Designing a minibinder against a YigZ family protein

The target is a YigZ family protein from an Oscillospiraceae bacterium, or possibly one domain of it. Its binding site combines an exposed strand edge, the loop that follows it and a neighbouring helical surface. All structures and effects on binding described here were inferred by computation, and none was observed experimentally.

Target sequence: MTEYLIPTKDADAEFIEKRSRFIGHIFHTETEEEALACLKKMREKYWDATHNVYAYIIKDGATRFSDDGEPGGTAGMPVLQVLQREGIFNVTCVVTRYFGGILLGAGGLVRAYAHSAKIALDAAGRSMKRVWTGVYLPCPYSWFERIKLEVAAYGGIIQKSDFGMDVEFELLLPEAQTQPFLDRVFDISAGTIEGMILENEYRAFPVDDLSP

Starting binder, 71 residues: MRIRTYKLKGGVYVFVAEYEDEDGEIVKFYYIKEPDLPPNEYLAFNTLEEMKKYISENYEGVEDELEEIEE

Predicted starting complex, target first:
């Protein structure tokens, strides 16, 4: 597939469970070399942590994980599972744990490590790498809010809104949704709103901002 | 949690694991430990076929052993 999710940015998030501190880290890594460099940095920064668990996925490359001394199957694998369920690629997740003196048990560890990955990934955000079609769309001010709703419904992104004699939108639409979107807008406006197709781009844009 | 382990010639360990997630779904994992990887570090694959392909391309004389590995 030419279409896949990546992290929007590097991020971290943390929580405490039964006195253990879990710090989830997400890095956008395009290569295994970048992933390994992130792992090295985290081991150096958190040299005193009880564990530095990791998983990474490189699109069309290696997928690796480590429990880093946690019981087998309780740490690296839950982290990797979170990334895989999200369908996210070019990602490195490190979960740093400071043991707090209270054992969580195997089930508790699985949940804590999965949760650590989830909250860090939510902080990083998700971007869809796909073919985007540019659209220039002038419309009357009275249509501003309706056009925003239609853009969102078709999976589009508003790059720019210029306010002059009318509203001038610069949009990106998924390639397959561009003509359906244009047809929809033309129809609901009784032919008074027409967009102009611009060039295509293969790049990543955040998808978490598509909701109204 | 079920993990089947196979030891191949050349020092490669192969793991086929099944986990029940919090939703009750069975999740399968295919991963290996290569002789050059640091302790507790693993290479993972999406399918059994992809794992076997990687091993056959990178390790000689293990074809019969790979045939014995099942879902």
């Amino acid at each position: 597939m030419t279409e896949y999710l990546i992290p929007t940015k590097d991020a971290d998030a943390e929580f405490i469970e039964k006195r253990s501190r879990f710090i989830g880290h997400i890095f956008h890594t395009e290569t295994e070399e970048e992933a390994l460099a992130c792992l090295k940095k985290m081991r150096e920064k958190y040299w005193d942590a009880t564990h530095n668990v990791y998983a990474y996925i490189i699109k069309d490359g290696a997928t690796r994980f480590s429990d880093d001394g946690e019981p087998g199957g309780t740490a690296g694998m839950p982290v990797l599972q979170v990334l895989q369920r999200e369908g996210i690629f070019n990602v490195t997740c490190v979960v740093t744990r400071y043991f707090g003196g209270i054992l969580l048990g195997a089930g508790g560890l699985v949940r804590a490590y999965a949760h650590s990955a989830k909250i860090a990934l939510d902080a990083a955000g998700r971007s869809m790498k796909r073919v985007w079609t540019g659209v220039y769309l002038p419309c009357p001010y009275s249509w501003f809010e309706r056009i925003k709703l239609e853009v969102a419904a078709y999976g589009g992104i508003i790059q720019k809104s210029d306010f002059g004699m009318d509203v001038e939108f610069e949009l990106l639409l998924p390639e397959a949704q561009t003509q359906p979107f244009l047809d929809r807008v033309f129809d609901i406006s009784a032919g008074t709103i027409e967009g102009m197709i611009l060039e295509n781009e293969y790049r990543a844009f955040p998808v978490d901002d598509l909701s109204p | 949690m079920r993990i089947r382990t196979y030891k191949l010639k050349g020092g490669v360990y192969v793991f086929v694991a099944e986990y029940e997630d919090e939703d009750g779904e069975i999740v399968k994992f295919y991963y290996i430990k290569e002789p050059d990887l640091p302790p507790n570090e693993y290479l993972a694959f999406n399918t059994l076929e992809e794992m076997k392909k990687y091993i056959s391309e990178n390790y000689e004389g293990v074809e019969d052993e790979l045939e014995e590995i099942e879902e």

In the starting model, the binder's fourth strand paired with the target's strand edge, Tyr42 and Ala44 making backbone hydrogen bonds to target Phe65 and Thr63, respectively. Binder Tyr19, Phe29 and Tyr31 gathered around target Met77. Each design was made from the best one so far, called the parent, and compared with it.

The first change, E22K, reversed the charge of a binder loop residue that had no steady contact with the target. The predicted effect was negative. Lys22 found no partner either, and the salt bridge from binder Asp23 to target Arg85 disappeared. A positive charge may be unwelcome near this basic part of the target.

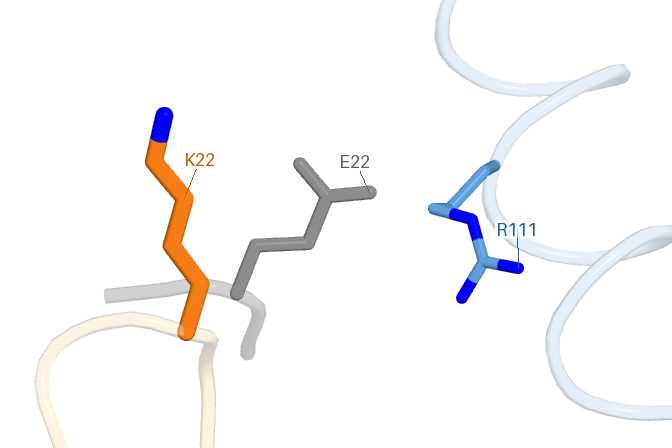
E22K near target Arg111, with the old side chain in gray, the new one in orange and the target residue in blue. Here and below, any dashes link polar atoms that lie close in one sampled model; a bond that most other predictions lack is treated as absent in the text.

A44R replaced the strand-pairing alanine, which rested against target Thr63 and Phe65. By the model, this design was far less likely to bind. It could not be placed reliably on the target, suggesting that arginine did not fit where the strands meet.

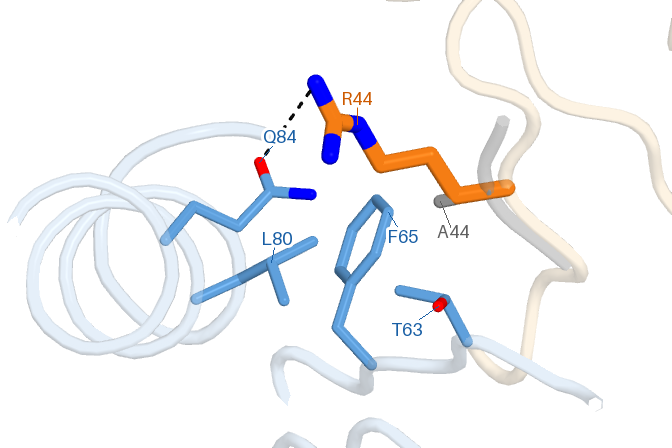
A44R with target Thr63, Phe65, Leu80 and Gln84.

V27T+A44M changed the same alanine along with Val27, a third-strand residue that grazed target Gln81. The predicted effect was strongly negative, and no dependable complex emerged. Methionine may have crowded the strand pairing, though the two changes were not separated.

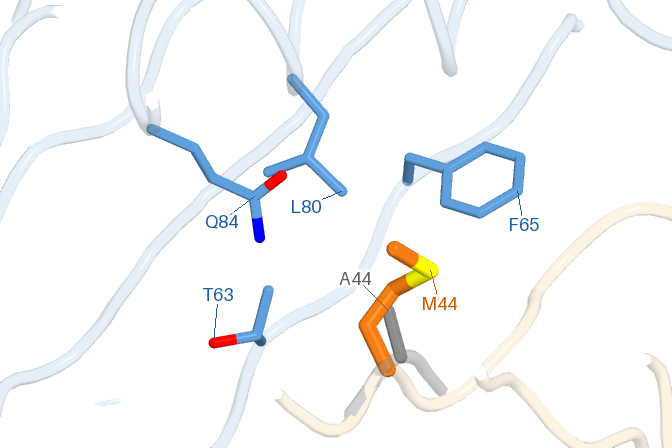
A44M with target Thr63, Phe65, Leu80 and Gln84.

E41M+A44E altered two fourth-strand residues, Ala44 and Glu41, the latter salt-bridged to target Arg43 and hydrogen-bonded to Tyr54. Binding became far less likely in the model, which found no convincing arrangement. Lost polar contacts, a crowded glutamate or both could be responsible.

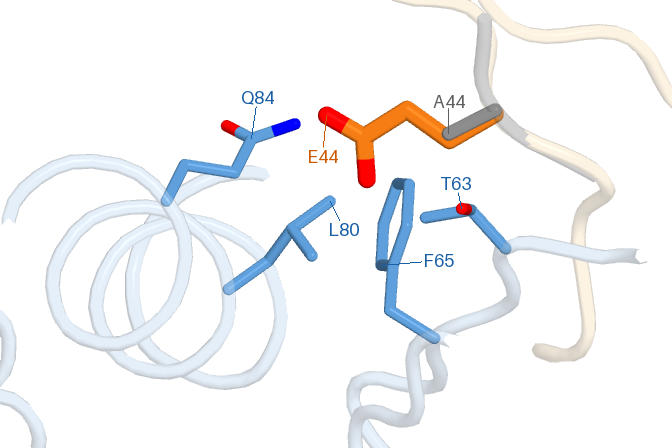
A44E laid onto the earlier design's pose, with target Thr63, Phe65, Leu80 and Gln84.

A44D put a short acidic side chain in place of the methyl group beside target Thr63 and Phe65. The predicted effect was large and negative. The binder's position became uncertain, perhaps because even aspartate is too big here and its charge is costly to bury.

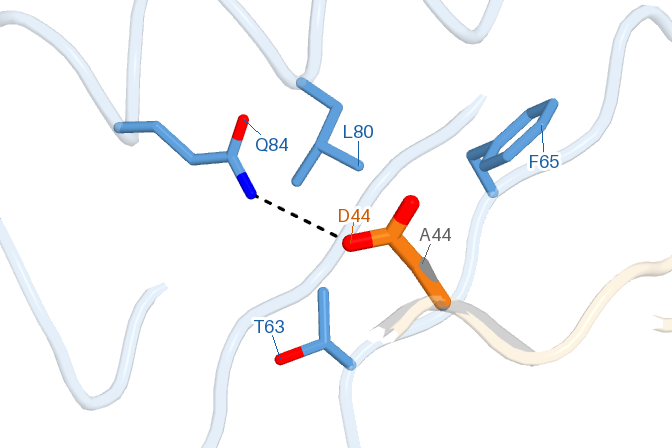
A44D with target Thr63, Phe65, Leu80 and Gln84.

F29K+N40D changed third-strand Phe29, which lay against target Met77 and Gln81, and loop residue Asn40, whose backbone bonded to target Ser66. The model made this design much less likely to bind and gave it no trustworthy placement. Putting a charge against Met77 was a plausible cause, but this pair alone could not establish that.

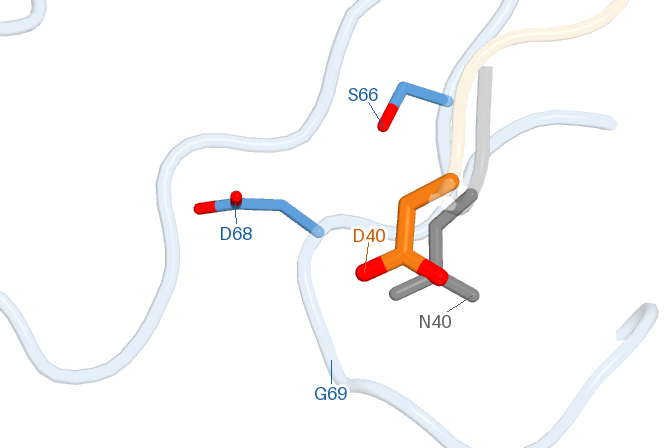
N40D with target Ser66, Asp68 and Gly69.

L37E+I55V involved loop residue Leu37, which brushed target Arg64, and Ile55, a binder helix residue without steady target contact. The predicted effect was positive, and this design became the parent. Glu37 still only brushed Arg64 and Val55 stayed out of the interface, while binder Glu22 gained a salt bridge to target Lys118. An acid near arginine may help, but the local contacts do not explain the gain, and neither change can take sole credit.

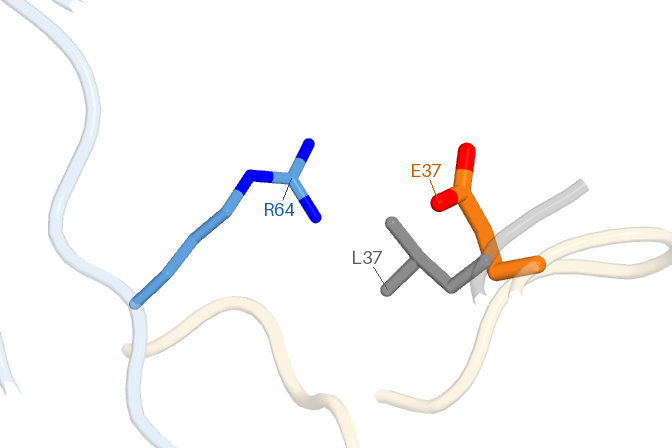
L37E beside target Arg64.

F29T+L43I replaced Phe29, now touching target Met77, Leu80 and Gln81, and fourth-strand Leu43, which leaned on target Arg64. Modelled binding was far less likely, with no reliable docking. Threonine probably could not fill the ring's space, although isoleucine may have contributed.

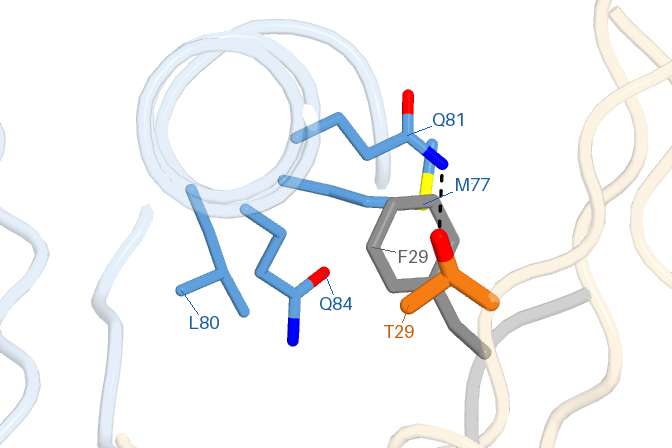
F29T with target Met77, Leu80, Gln81 and Gln84.

A44L offered target Thr63 and Phe65 a larger hydrophobic neighbour than alanine. The predicted effect was sharply negative, and the binder had no well-defined position. Since uncharged leucine fared like arginine and aspartate, size seemed the common problem.

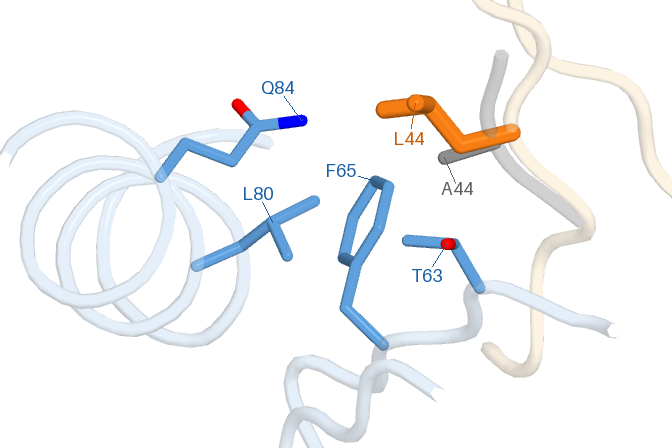
A44L with target Thr63, Phe65, Leu80 and Gln84.

A17K changed a second-strand alanine that touched target Met77. By the model, the design was far less likely to bind. No credible complex formed, presumably because a long, charged side chain suited this close hydrophobic contact poorly.

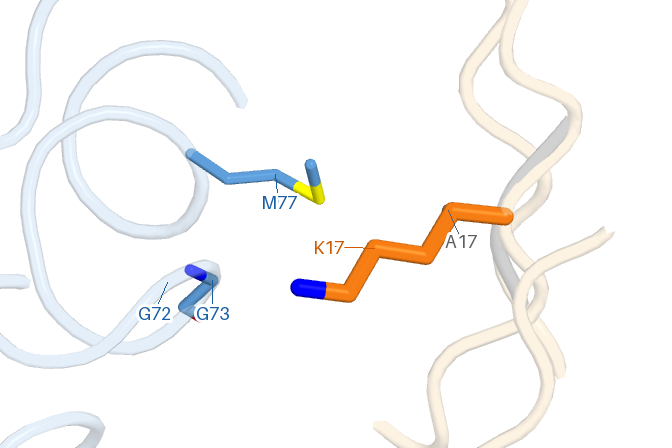
A17K with target Gly72, Gly73 and Met77.

A17V added just two methyl groups to that alanine facing target Met77. The predicted effect was strongly negative. Val17 kept the contact, but binder Tyr31 lost Met77, Tyr19 lost target Val110 and Glu22 lost its salt bridge. New contacts, including hydrogen bonds to target Gln81 and Gln84, did not compensate. The added bulk probably shifted the surrounding packing.

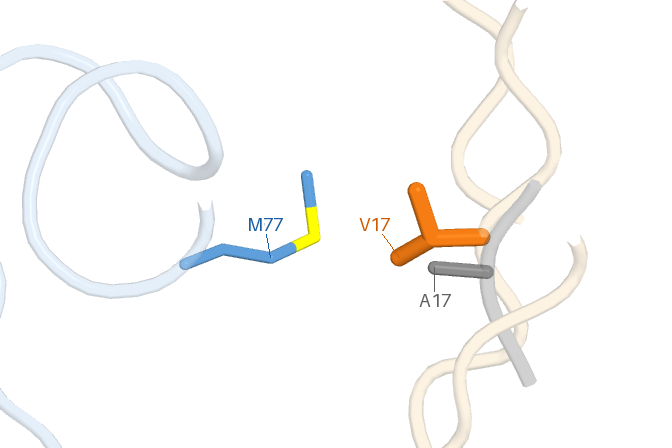
A17V beside target Met77.

N40D was then made alone, at the loop asparagine whose backbone bonded to target Ser66. This design was more likely to bind, by the model, and became the parent. Asp40 kept that bond and added hydrogen bonds to the backbones of target Asp67 and Gly69, while binder Tyr19 regained contact with Met77. Aspartate apparently seated the two loops together better. The result also pointed to F29K as the trouble in the earlier pair.

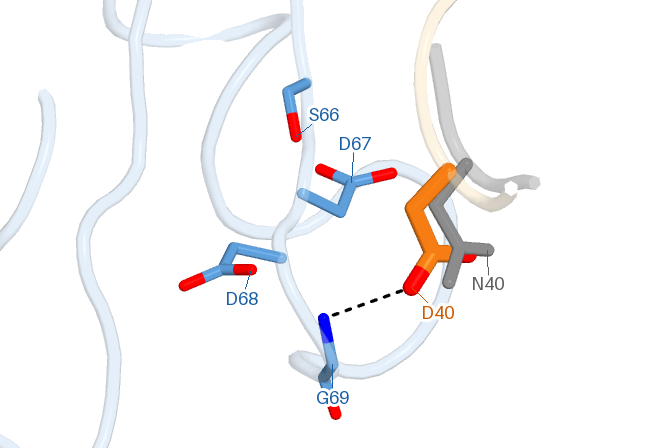
N40D with target Ser66, Asp67, Asp68 and Gly69.

Y19F removed the hydroxyl from a second-strand tyrosine lying against target Met77 and Gln81. The predicted effect was positive, and the change was carried forward. Phe19 held both contacts and also reached target Pro78 and Val110. Without a polar tip, the ring could probably settle further into this largely hydrophobic patch.

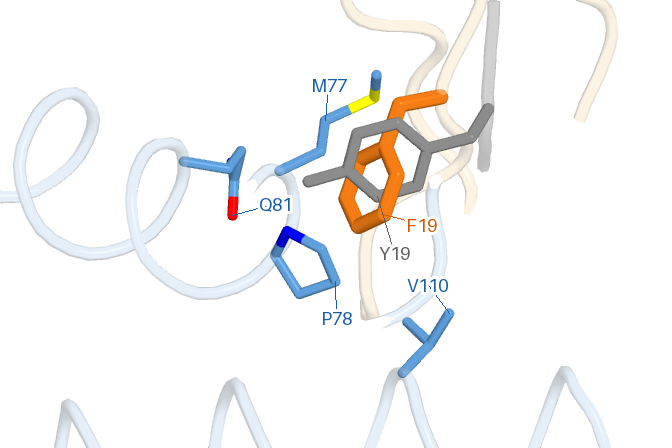
Y19F with target Met77, Pro78, Gln81 and Val110.

V55I restored the original helix residue at a position with no steady target contact. The predicted effect was neutral, so the parent kept Val55. Isoleucine made no steady contact either, suggesting that L37E had been the useful half of the earlier pair.

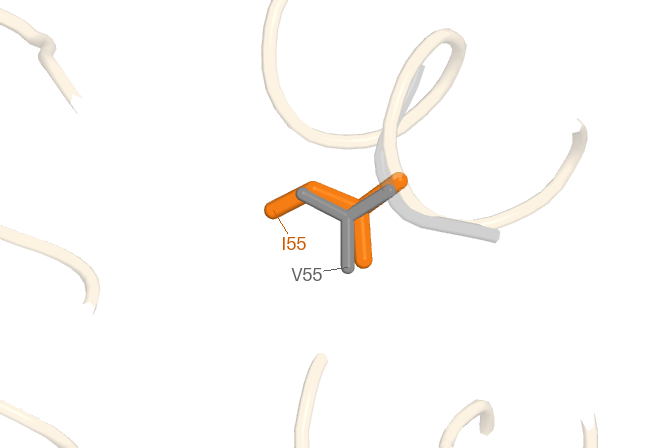
V55I, with no target residue close enough to draw.

F29L exchanged the ring against target Met77, Leu80 and Gln81 for a smaller aliphatic group. The model judged binding far less likely. Leu29 touched target Phe65, Met77 and Leu80 but not Gln81, and binder Phe19 lost Pro78 and Val110. Hydrophobicity alone seemed insufficient, and the ring's shape may help position its neighbour.

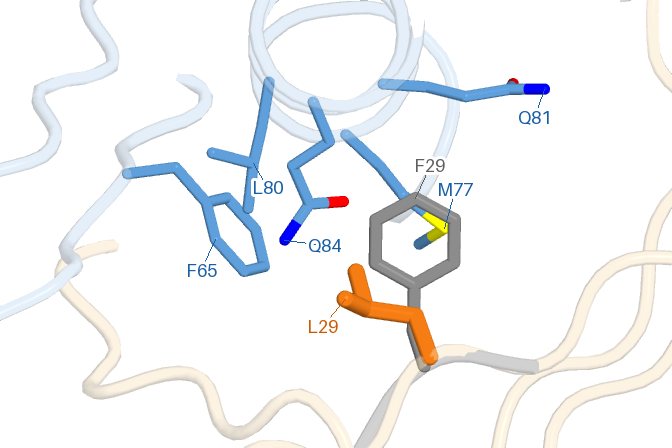
F29L with target Phe65, Met77, Leu80, Gln81 and Gln84.

D40W replaced the loop aspartate bonded to the backbones of target Asp67 and Gly69. Its predicted effect was negative. Trp40 made backbone bonds to target Ser66 and Asp67 and lay across Asp68 and Gly69, but the hydrogen bond to Gly69 was gone. That polar contact may matter more than added surface.

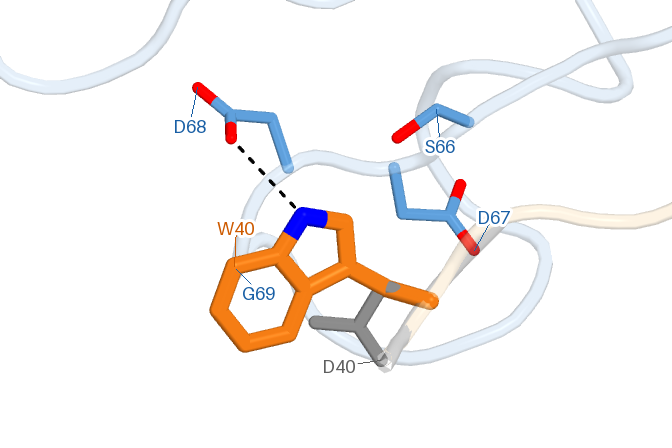
D40W with target Ser66, Asp67, Asp68 and Gly69.

F29Y+L43Y put tyrosines in place of Phe29, against target Met77, Leu80 and Gln81, and Leu43, against target Arg64. The design was less likely to bind, by the model. Tyr43 kept Arg64, reached target Ala62 and hydrogen-bonded to target Glu32, and binder Glu41 gained a salt bridge to Arg64. However, Tyr29 lost Leu80 and Phe19 lost Pro78. Poorer packing against the helix may have outweighed the gains, though neither change was made alone.

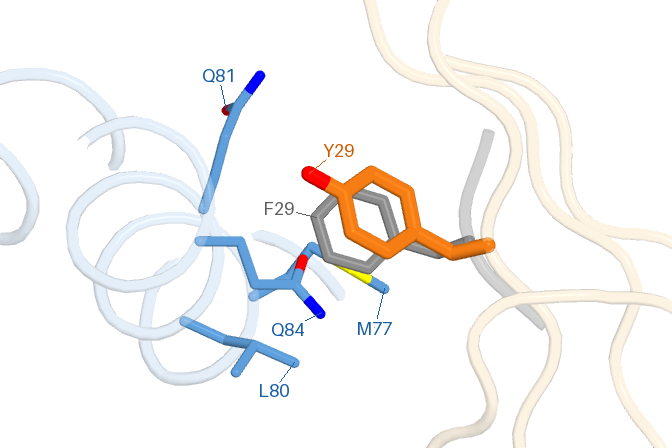
F29Y with target Met77, Leu80, Gln81 and Gln84.

A17L lengthened the alanine side chain beside target Met77. The predicted effect was large and negative. Leu17 still touched Met77, but binder Phe19 lost target Pro78 and Glu22 lost its bridge to Lys118. As with lysine and valine, there appeared to be too little room.

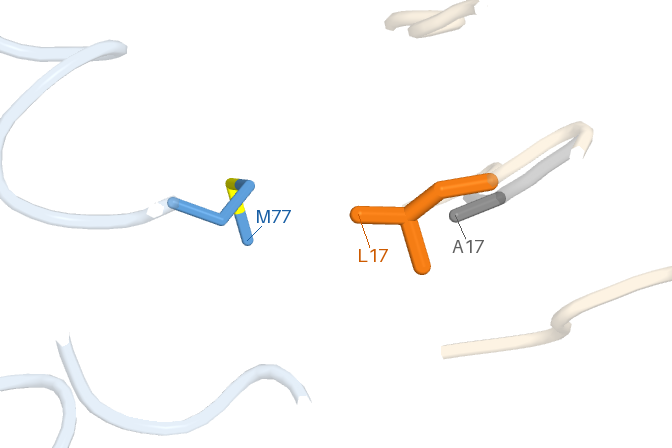
A17L beside target Met77.

The best design overall carried Y19F+L37E+N40D+I55V. By the model, it was far more likely to bind than the start, and its interface was confidently predicted.

Final binder: MRIRTYKLKGGVYVFVAEFEDEDGEIVKFYYIKEPDEPPDEYLAFNTLEEMKKYVSENYEGVEDELEEIEE

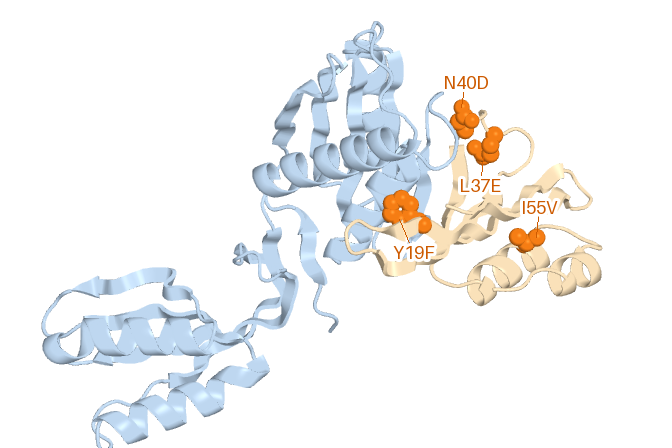
The final complex, with the target in pale blue, the binder in pale orange and the side chains that differ from the start as orange spheres.

The predictions favor a binder that pairs its backbone with target Thr63 and Phe65 through positions 44 and 42, and surrounds target Met77 with Phe19, Phe29 and Tyr31. Binder positions 17 and 44 are best left as alanine, since every larger residue tried there was strongly disfavored. Phenylalanine was preferred to tyrosine at 19, and no design that replaced it at 29 matched its parent.

Around this core, the predictions favor acidic binder residues: Asp40 against the target loop, Glu41 at target Arg43 and Tyr54, Asp21 and Asp23 at Arg85, Glu22 at Lys118, and probably Glu37 near Arg64. They argue against lysine at 22, tryptophan at 40, and extra contacts that come at the expense of the aromatic packing around target Met77.